Side-chain swaps in a minibinder against a Gemmatimonas PAS fold protein

The target is a PAS fold-4 domain-containing protein from Gemmatimonas.

Target sequence: MPLDTTSRMLAPFLDRLTVEELDAIPYGVVQLDVDGRILSYNRAEAENADMLPRPLGQHYFFEVAPSANVPEFYGRFLDGVAECQLDDTFSFTFSCSLMPRRVMVRQYFSMRTRTMWLFVGQPDGSPFMRNTASHGMSAIRETPAYGNAQIADRVA

Starting binder: PTIVEEFEGYLQAFKDAFSKLSARQALGYGAVFVRAFKVAEEDYPASARSLRRVRRRLVRFLRENGVDVEDDD

Computed backbone of the complex, before any changes:
Amino acid sequence: MPLDTTSRMLAPFLDRLTVEELDAIPYGVVQLDVDGRILSYNRAEAENADMLPRPLGQHYFFEVAPSANVPEFYGRFLDGVAECQLDDTFSFTFSCSLMPRRVMVRQYFSMRTRTMWLFVGQPDGSPFMRNTASHGMSAIRETPAYGNAQIADRVA
Amino acid sequence: PTIVEEFEGYLQAFKDAFSKLSARQALGYGAVFVRAFKVAEEDYPASARSLRRVRRRLVRFLRENGVDVEDDD
Repeated sequence: MPLDTTSRMLAPFLDRLTVEELDAIPYGVVQLDVDGRILSYNRAEAENADMLPRPLGQHYFFEVAPSANVPEFYGRFLDGVAECQLDDTFSFTFSCSLMPRRVMVRQYFSMRTRTMWLFVGQPDGSPFMRNTASHGMSAIRETPAYGNAQIADRVA
Repeated sequence: PTIVEEFEGYLQAFKDAFSKLSARQALGYGAVFVRAFKVAEEDYPASARSLRRVRRRLVRFLRENGVDVEDDD
């Protein structure tokens, strides 16, 4: 199920999902308060952004993803908060010195909680690959051999 | 489109993407999808019977493909 379809399905009840349910979603899911601080940060995003332990309470745009502190991302966030309305999907590249992350992002403002939800997927809107845990120490190796995909099929 | 037609569309999109999911993803994401149906059944009571019928198709599809989700219906 593509990112756009998934986010439409979930939008009416995002604020009712448990941590375990958020972690089961194969897209990055982040919830921000109106100040930009992280309230929720699911496993898929933590693994793909190599953000373990999860950066709860930190400022997303100033501390966790400073490359997103640009008009087309943080600027849209600020406008959406000020207007209490945003539902926007765009391509983005998170810059880091070692591994740029090209993604598709949806920002969705929830009036129910007055928080901003981010959905993050691959550039074509597909889910993250089931074997994204090959970064550094995050791989309590699942084991095996050498193909990351084989391991992710069993753990993911 | 009606809420039932939306969820039928979601089910088809899930089926089309199913082969790209790992077994763990299929179980976890399948359970979230079952939860989405249950929330919609509560929010749209006039459509609840039709939505429940589509949810049972999802559960059957998952079980036929080796994914045993909890459905306490």

All structures and binding effects here are computational predictions, with no experimental measurements behind them.

Q: What does Y10I/G28D/D43W, spanning the binder's first two helices, do to the starting design?

A: It ranks lower, so the start remains the reference, the best design so far. Originally, binder Tyr10 rests against target Thr5 and Met9, Gly28 grazes target Ala24, and Asp43 forms a salt bridge with target Arg16. The mutant cannot be placed reliably on the target, and no single swap can be blamed.

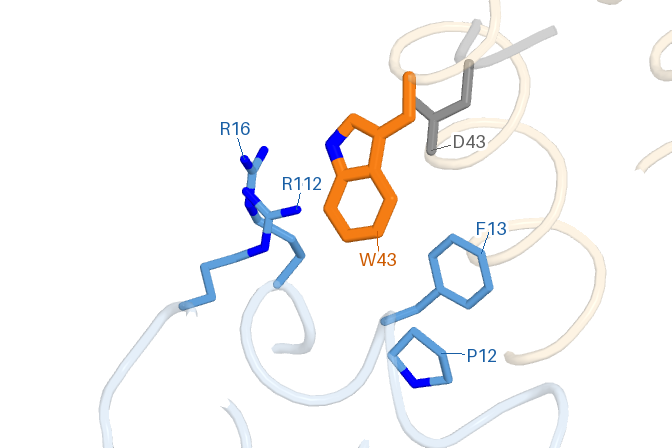
D43W, with the old side chain gray, the new one orange, and target Pro12, Phe13, Arg16 and Arg112 blue. Throughout, dashed lines are the polar contacts of just the one model drawn; a bond that most other predictions lack is treated as absent in the text.

Q: What about Y10I alone?

A: Predicted affinity decreases, again without a dependable binding arrangement. Isoleucine is shorter than tyrosine and branches near the backbone, so it probably cannot reach from helix 1 to cover target Thr5 and Met9 as the ring does.

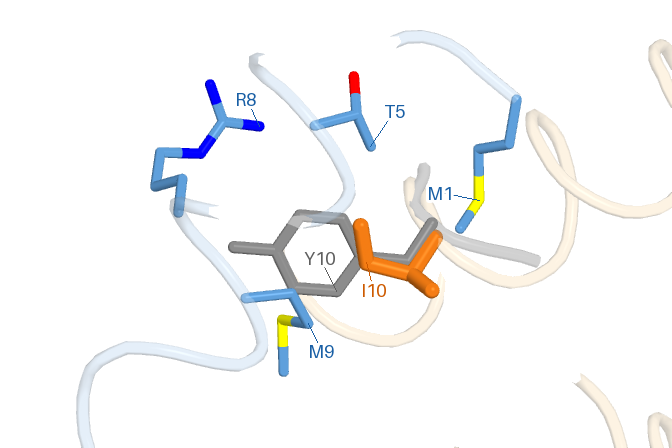
Y10I beside target Met1, Thr5, Arg8 and Met9.

Q: How do the larger side chains of Y10W/G28M fare?

A: This mutant ranks far lower, and its placement is uncertain. Tryptophan stays aromatic but may be too bulky beside target Thr5 and Met9, or methionine may crowd target Ala24. The effects cannot be separated.

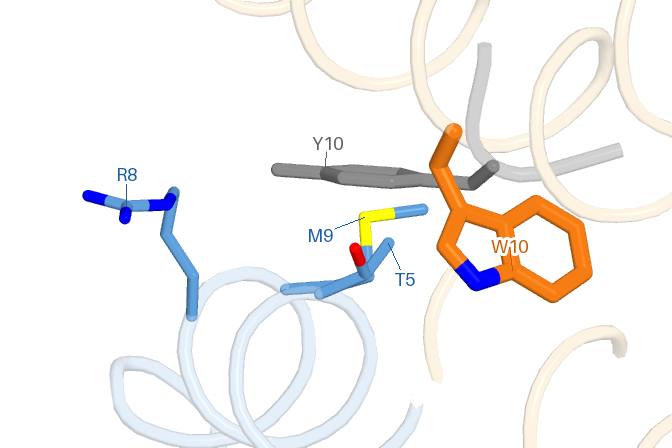
Y10W with target Thr5, Arg8 and Met9.

Q: And Y10L/G28Q at the same positions?

A: The pair is expected to hurt. Leucine removes the ring, while glutamine adds a polar side chain near target Ala24. No trustworthy complex emerges to show which matters more.

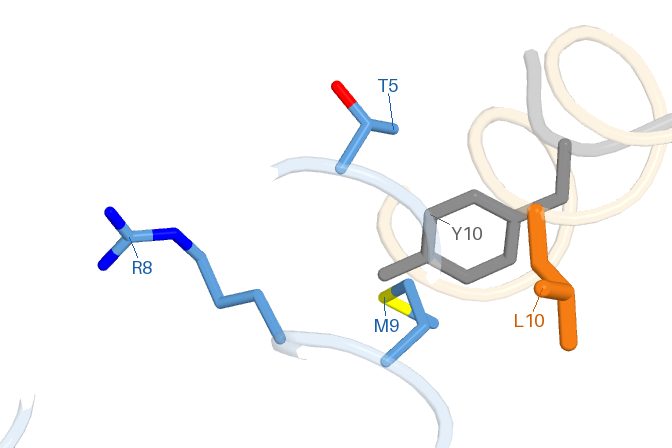
Y10L near target Thr5, Arg8 and Met9.

Q: What happens with A13S, one turn along helix 1?

A: Predicted affinity is about unchanged, and the swap is not kept. Alanine sits against target Met1, whereas serine only brushes target Met1, Pro2 and Thr5. Binder Tyr10 gains contact with target Arg8, perhaps offsetting the looser fit.

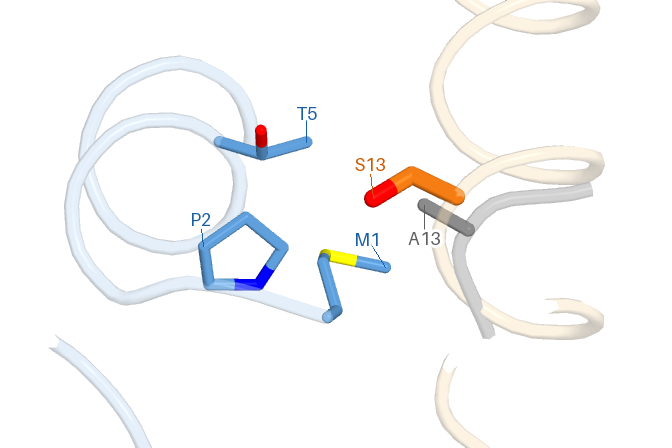
A13S alongside target Met1, Pro2 and Thr5.

Q: Does the long, charged side chain of A13R behave differently?

A: It also ranks level with the reference, which stays. Arginine lies against target Thr5 and hydrogen-bonds to it. Meanwhile binder Val32 picks up target Ile25, and binder Phe33 loses target Met1. Position 13 seems tolerant of both size and polarity.

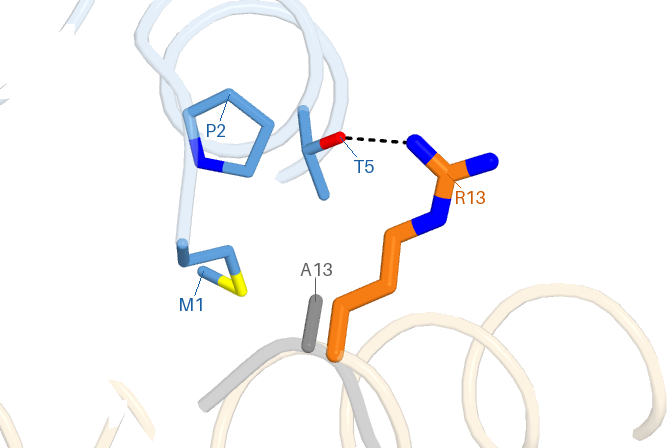
A13R with target Met1, Pro2 and Thr5.

Q: How does K20R/A23L/A36K, across helices 1 and 2, compare?

A: Predicted affinity decreases, with no convincing placement. Binder Lys20 and Ala23 have no lasting target contacts, but Ala36 nestles against target Met9 and Phe13. A charged lysine on that hydrophobic patch is a plausible cause, though it is not tested alone.

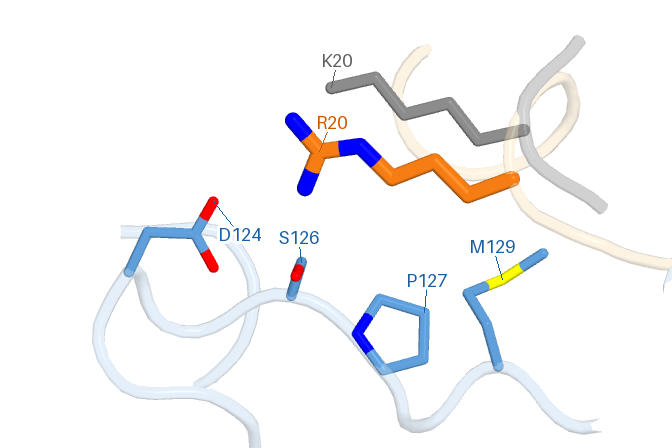
K20R near target Asp124, Ser126, Pro127 and Met129.

Q: What comes of A13S/F33L/R35F?

A: It ranks lower, and its binding geometry is unresolved. On helix 2, Phe33 normally touches target Met1 and Met9, while Arg35 forms a salt bridge with target Glu21 and a hydrogen bond to the backbone of target Arg16. Phenylalanine at 35 can make neither polar link, so it is a reasonable suspect, especially as A13S alone is neutral.

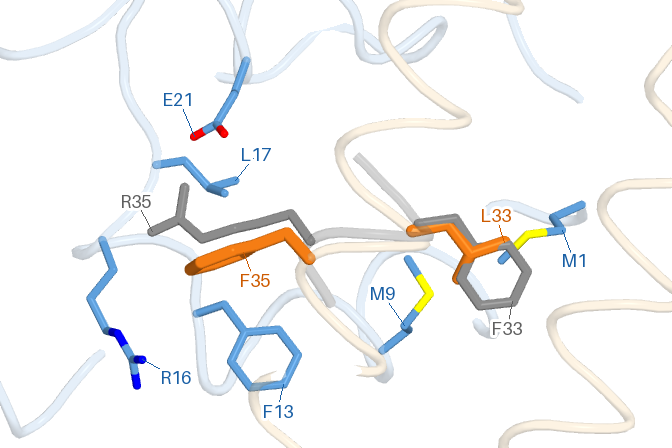
R35F and F33L among target Met1, Met9, Phe13, Arg16, Leu17 and Glu21.

Q: What about F33L/D43K, both on helix 2?

A: Predicted affinity increases, and this mutant becomes the reference. Binder Leu33 keeps target Met9 but lets go of Met1. Binder Lys43 gives up the salt bridge to target Arg16 and finds no regular partner. These losses do not explain the gain, but they suggest that neither contact is essential.

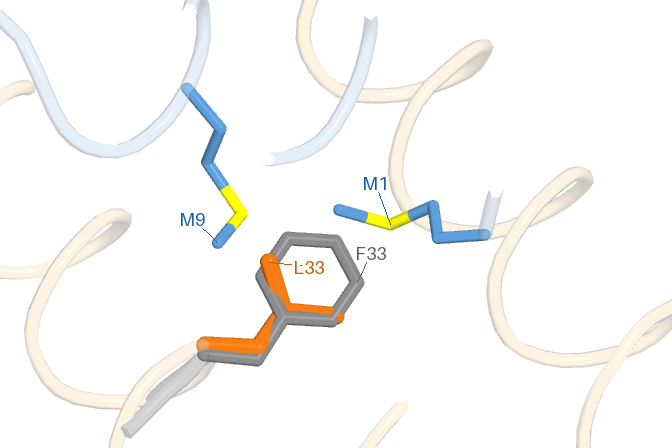
F33L beside target Met1 and Met9.

Q: With F33L/D43K in place, what does Q25E/Y29L/A36N do on helix 2?

A: It is expected to hurt badly, and gives no reliable complex. In the reference, Gln25 hydrogen-bonds to the backbone of target Phe128, and Tyr29 lies against target Met1, Thr6 and Pro26, hydrogen-bonding to the threonine. The swaps remove both hydrogen-bond donors and put polar asparagine where alanine meets target Met9 and Phe13. This mutant cannot tell us which is costly.

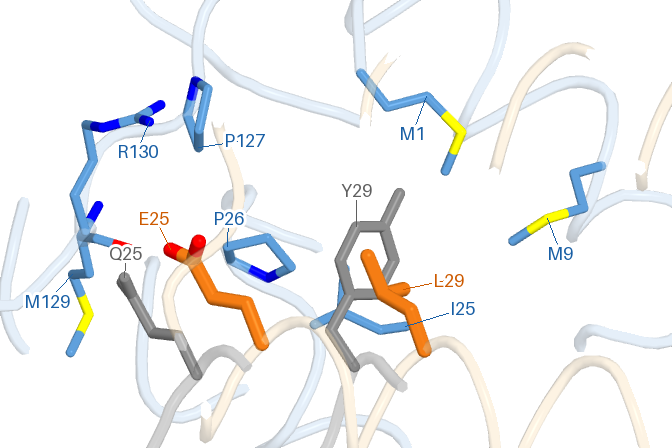
Y29L and Q25E with target Met1, Met9, Ile25, Pro26, Pro127, Met129 and Arg130.

Q: Where does A17N/L33Y/V39L land?

A: It ranks higher, and all three swaps carry forward. On helix 1, Asn17 trades alanine's faint touch on target Met1 for contact with Pro2. On helix 2, Tyr33 retains target Met9, and the longer Leu39 reaches target Arg16 as well as Phe13.

The binder also shifts, bringing its Phe7, Tyr10 and Ala13 against target Met9, Arg8 and Thr5, respectively. Target Met1 parts from binder Tyr29 and Ala13, losing a backbone hydrogen bond to the latter. Broader coverage of the target's helical surface may explain the gain, though no one swap can take the credit.

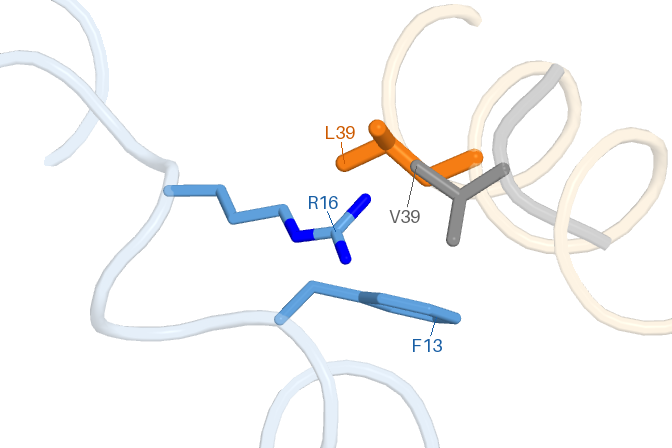
V39L next to target Phe13 and Arg16.

Q: What does Y29L do by itself in this background?

A: Predicted affinity increases, making this the new reference. Tyrosine contacts target Thr6, Ile25 and Pro26, whereas leucine keeps only Pro26. As the binder shifts, its Tyr33 takes over the hydrogen bond to target Thr6, its Gln25 settles against target Pro26, and its Val32 exchanges target Glu21 for hydrophobic Leu10.

The smaller residue may let helix 2 seat better. The earlier drop with Q25E/Y29L/A36N could therefore reflect the other swaps or the absence of binder Tyr33.

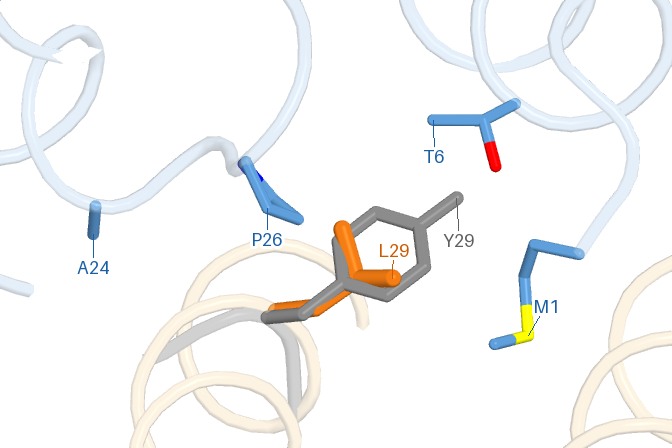
Y29L, with the old binder laid onto the new pose, near target Met1, Thr6, Ala24 and Pro26.

Q: How does Y10S, a hydroxyl without the ring, perform?

A: Predicted affinity decreases sharply. Binder Tyr10 spans target Thr5, Arg8 and Met9. Serine hydrogen-bonds to the backbone of that threonine but leans only on the methionine, and a shift separates binder Ala36 from target Met9. The new bond apparently cannot replace the ring's broad surface.

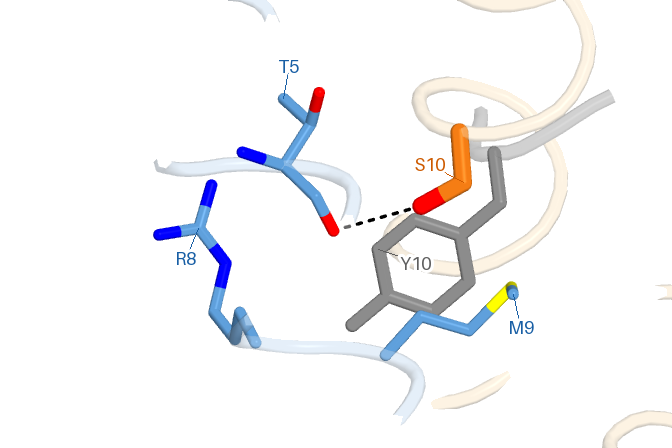
Y10S with target Thr5, Arg8 and Met9.

Q: What is the effect of F14W/R24W/F37M, on helices 1 and 2?

A: The mutant ranks lower. Binder Trp24 removes a like-charge pairing with target Arg130, still touching it while adding target Pro26 and Met129. Binder Trp14 skims target Thr5, where phenylalanine had no steady partner, and Met37 meets target Met9 more fully than its predecessor. These contacts look helpful and do not explain the drop, although the binder moves and its Ala36 again loses target Met9.

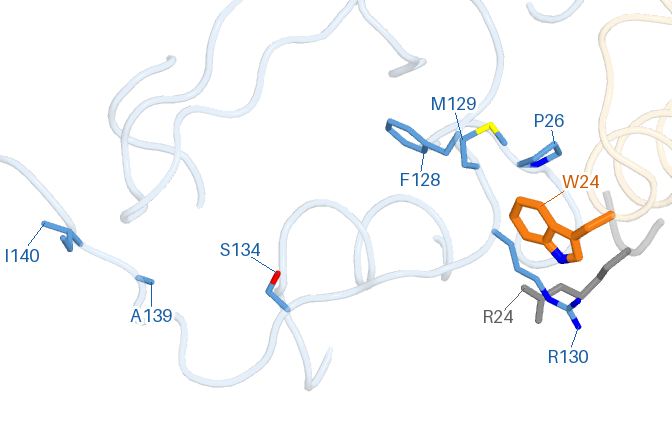
R24W amid target Pro26, Phe128, Met129 and Arg130.

Q: And G28Y/V32K/R35N, along one face of helix 2?

A: It ranks far lower and sits differently on the target. Binder Val32 had contacted target Leu10, Ala24 and Ile25; lysine instead touches target Phe13 and forms a salt bridge with Glu21. Binder Asn35 loses arginine's links to target Arg16 and Glu21, while Tyr28 meets target Met137 and Ile140 rather than Ala24. The new contacts seem a poor trade for the original hydrophobic fit and polar anchor.

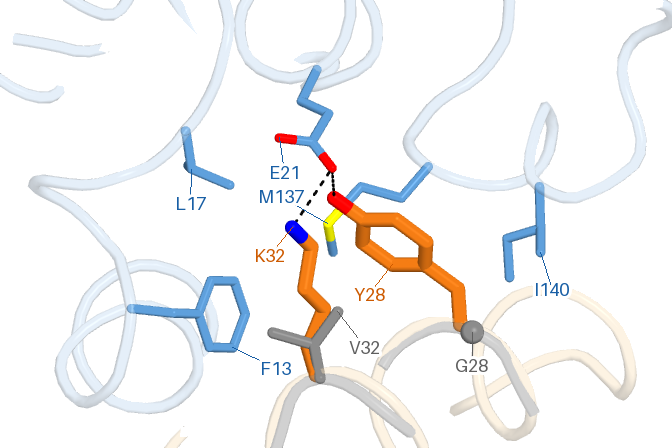
V32K and G28Y, with the old binder laid onto the new pose, near target Phe13, Leu17, Glu21, Met137 and Ile140.

Q: What does Q25V do near the start of helix 2?

A: Predicted affinity holds about steady, so glutamine stays. With a shift in the binder's position, valine keeps target Pro26, gives up the hydrogen bond to target Phe128, and adds target Pro127 and Met129. Nonpolar contact seems to compensate for the missing bond.

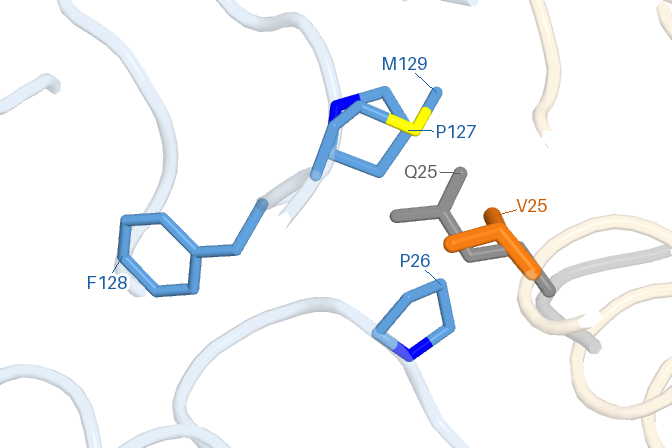
Q25V beside target Pro26, Pro127, Phe128 and Met129.

The best design overall carries A17N/Y29L/F33Y/V39L/D43K. It ranks far higher than the start, and its interface is predicted with confidence.

Final binder: PTIVEEFEGYLQAFKDNFSKLSARQALGLGAVYVRAFKLAEEKYPASARSLRRVRRRLVRFLRENGVDVEDDD

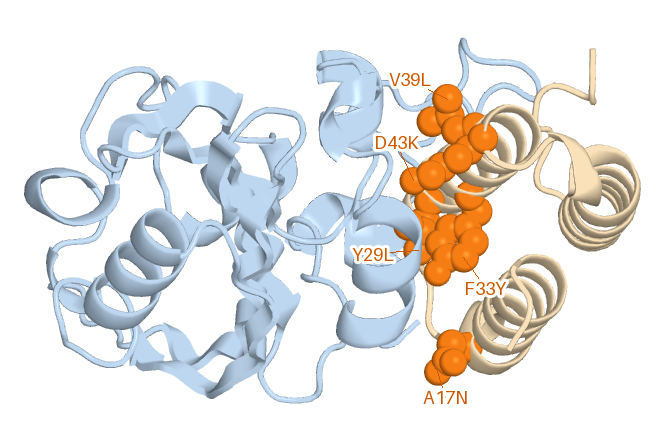
The whole final complex, with the target pale blue, the binder pale orange, and side chains that differ from the start as orange spheres.

The predictions favor a binder that covers the target's hydrophobic surface around Met9, Leu10, Phe13, Ile25 and Pro26. On binder helix 1, that means Tyr10 lying across target Thr5, Arg8 and Met9. Isoleucine and serine each rank lower there, as do the combinations containing leucine or tryptophan.

On binder helix 2, they favor Leu29 against target Pro26, with Tyr33 supplying the hydrogen bond to target Thr6. Compact, nonpolar Val32 and Ala36 fit the hydrophobic surface, Arg35 ties the helix to target Glu21 and the Arg16 backbone, and Leu39 covers target Phe13 and Arg16. Apart from Leu29, these preferences are inferred from combined swaps.

Binder positions 13 and 25 tolerate some variety, and position 43 need not be acidic: in the final model, binder Glu42 pairs with target Arg16, while binder Lys43 rests on target Phe13. The predictions argue against replacing binder Tyr10 or Arg35, putting polar or charged residues at 32 or 36, and enlarging Gly28, though only the Tyr10 warning is backed by single swaps.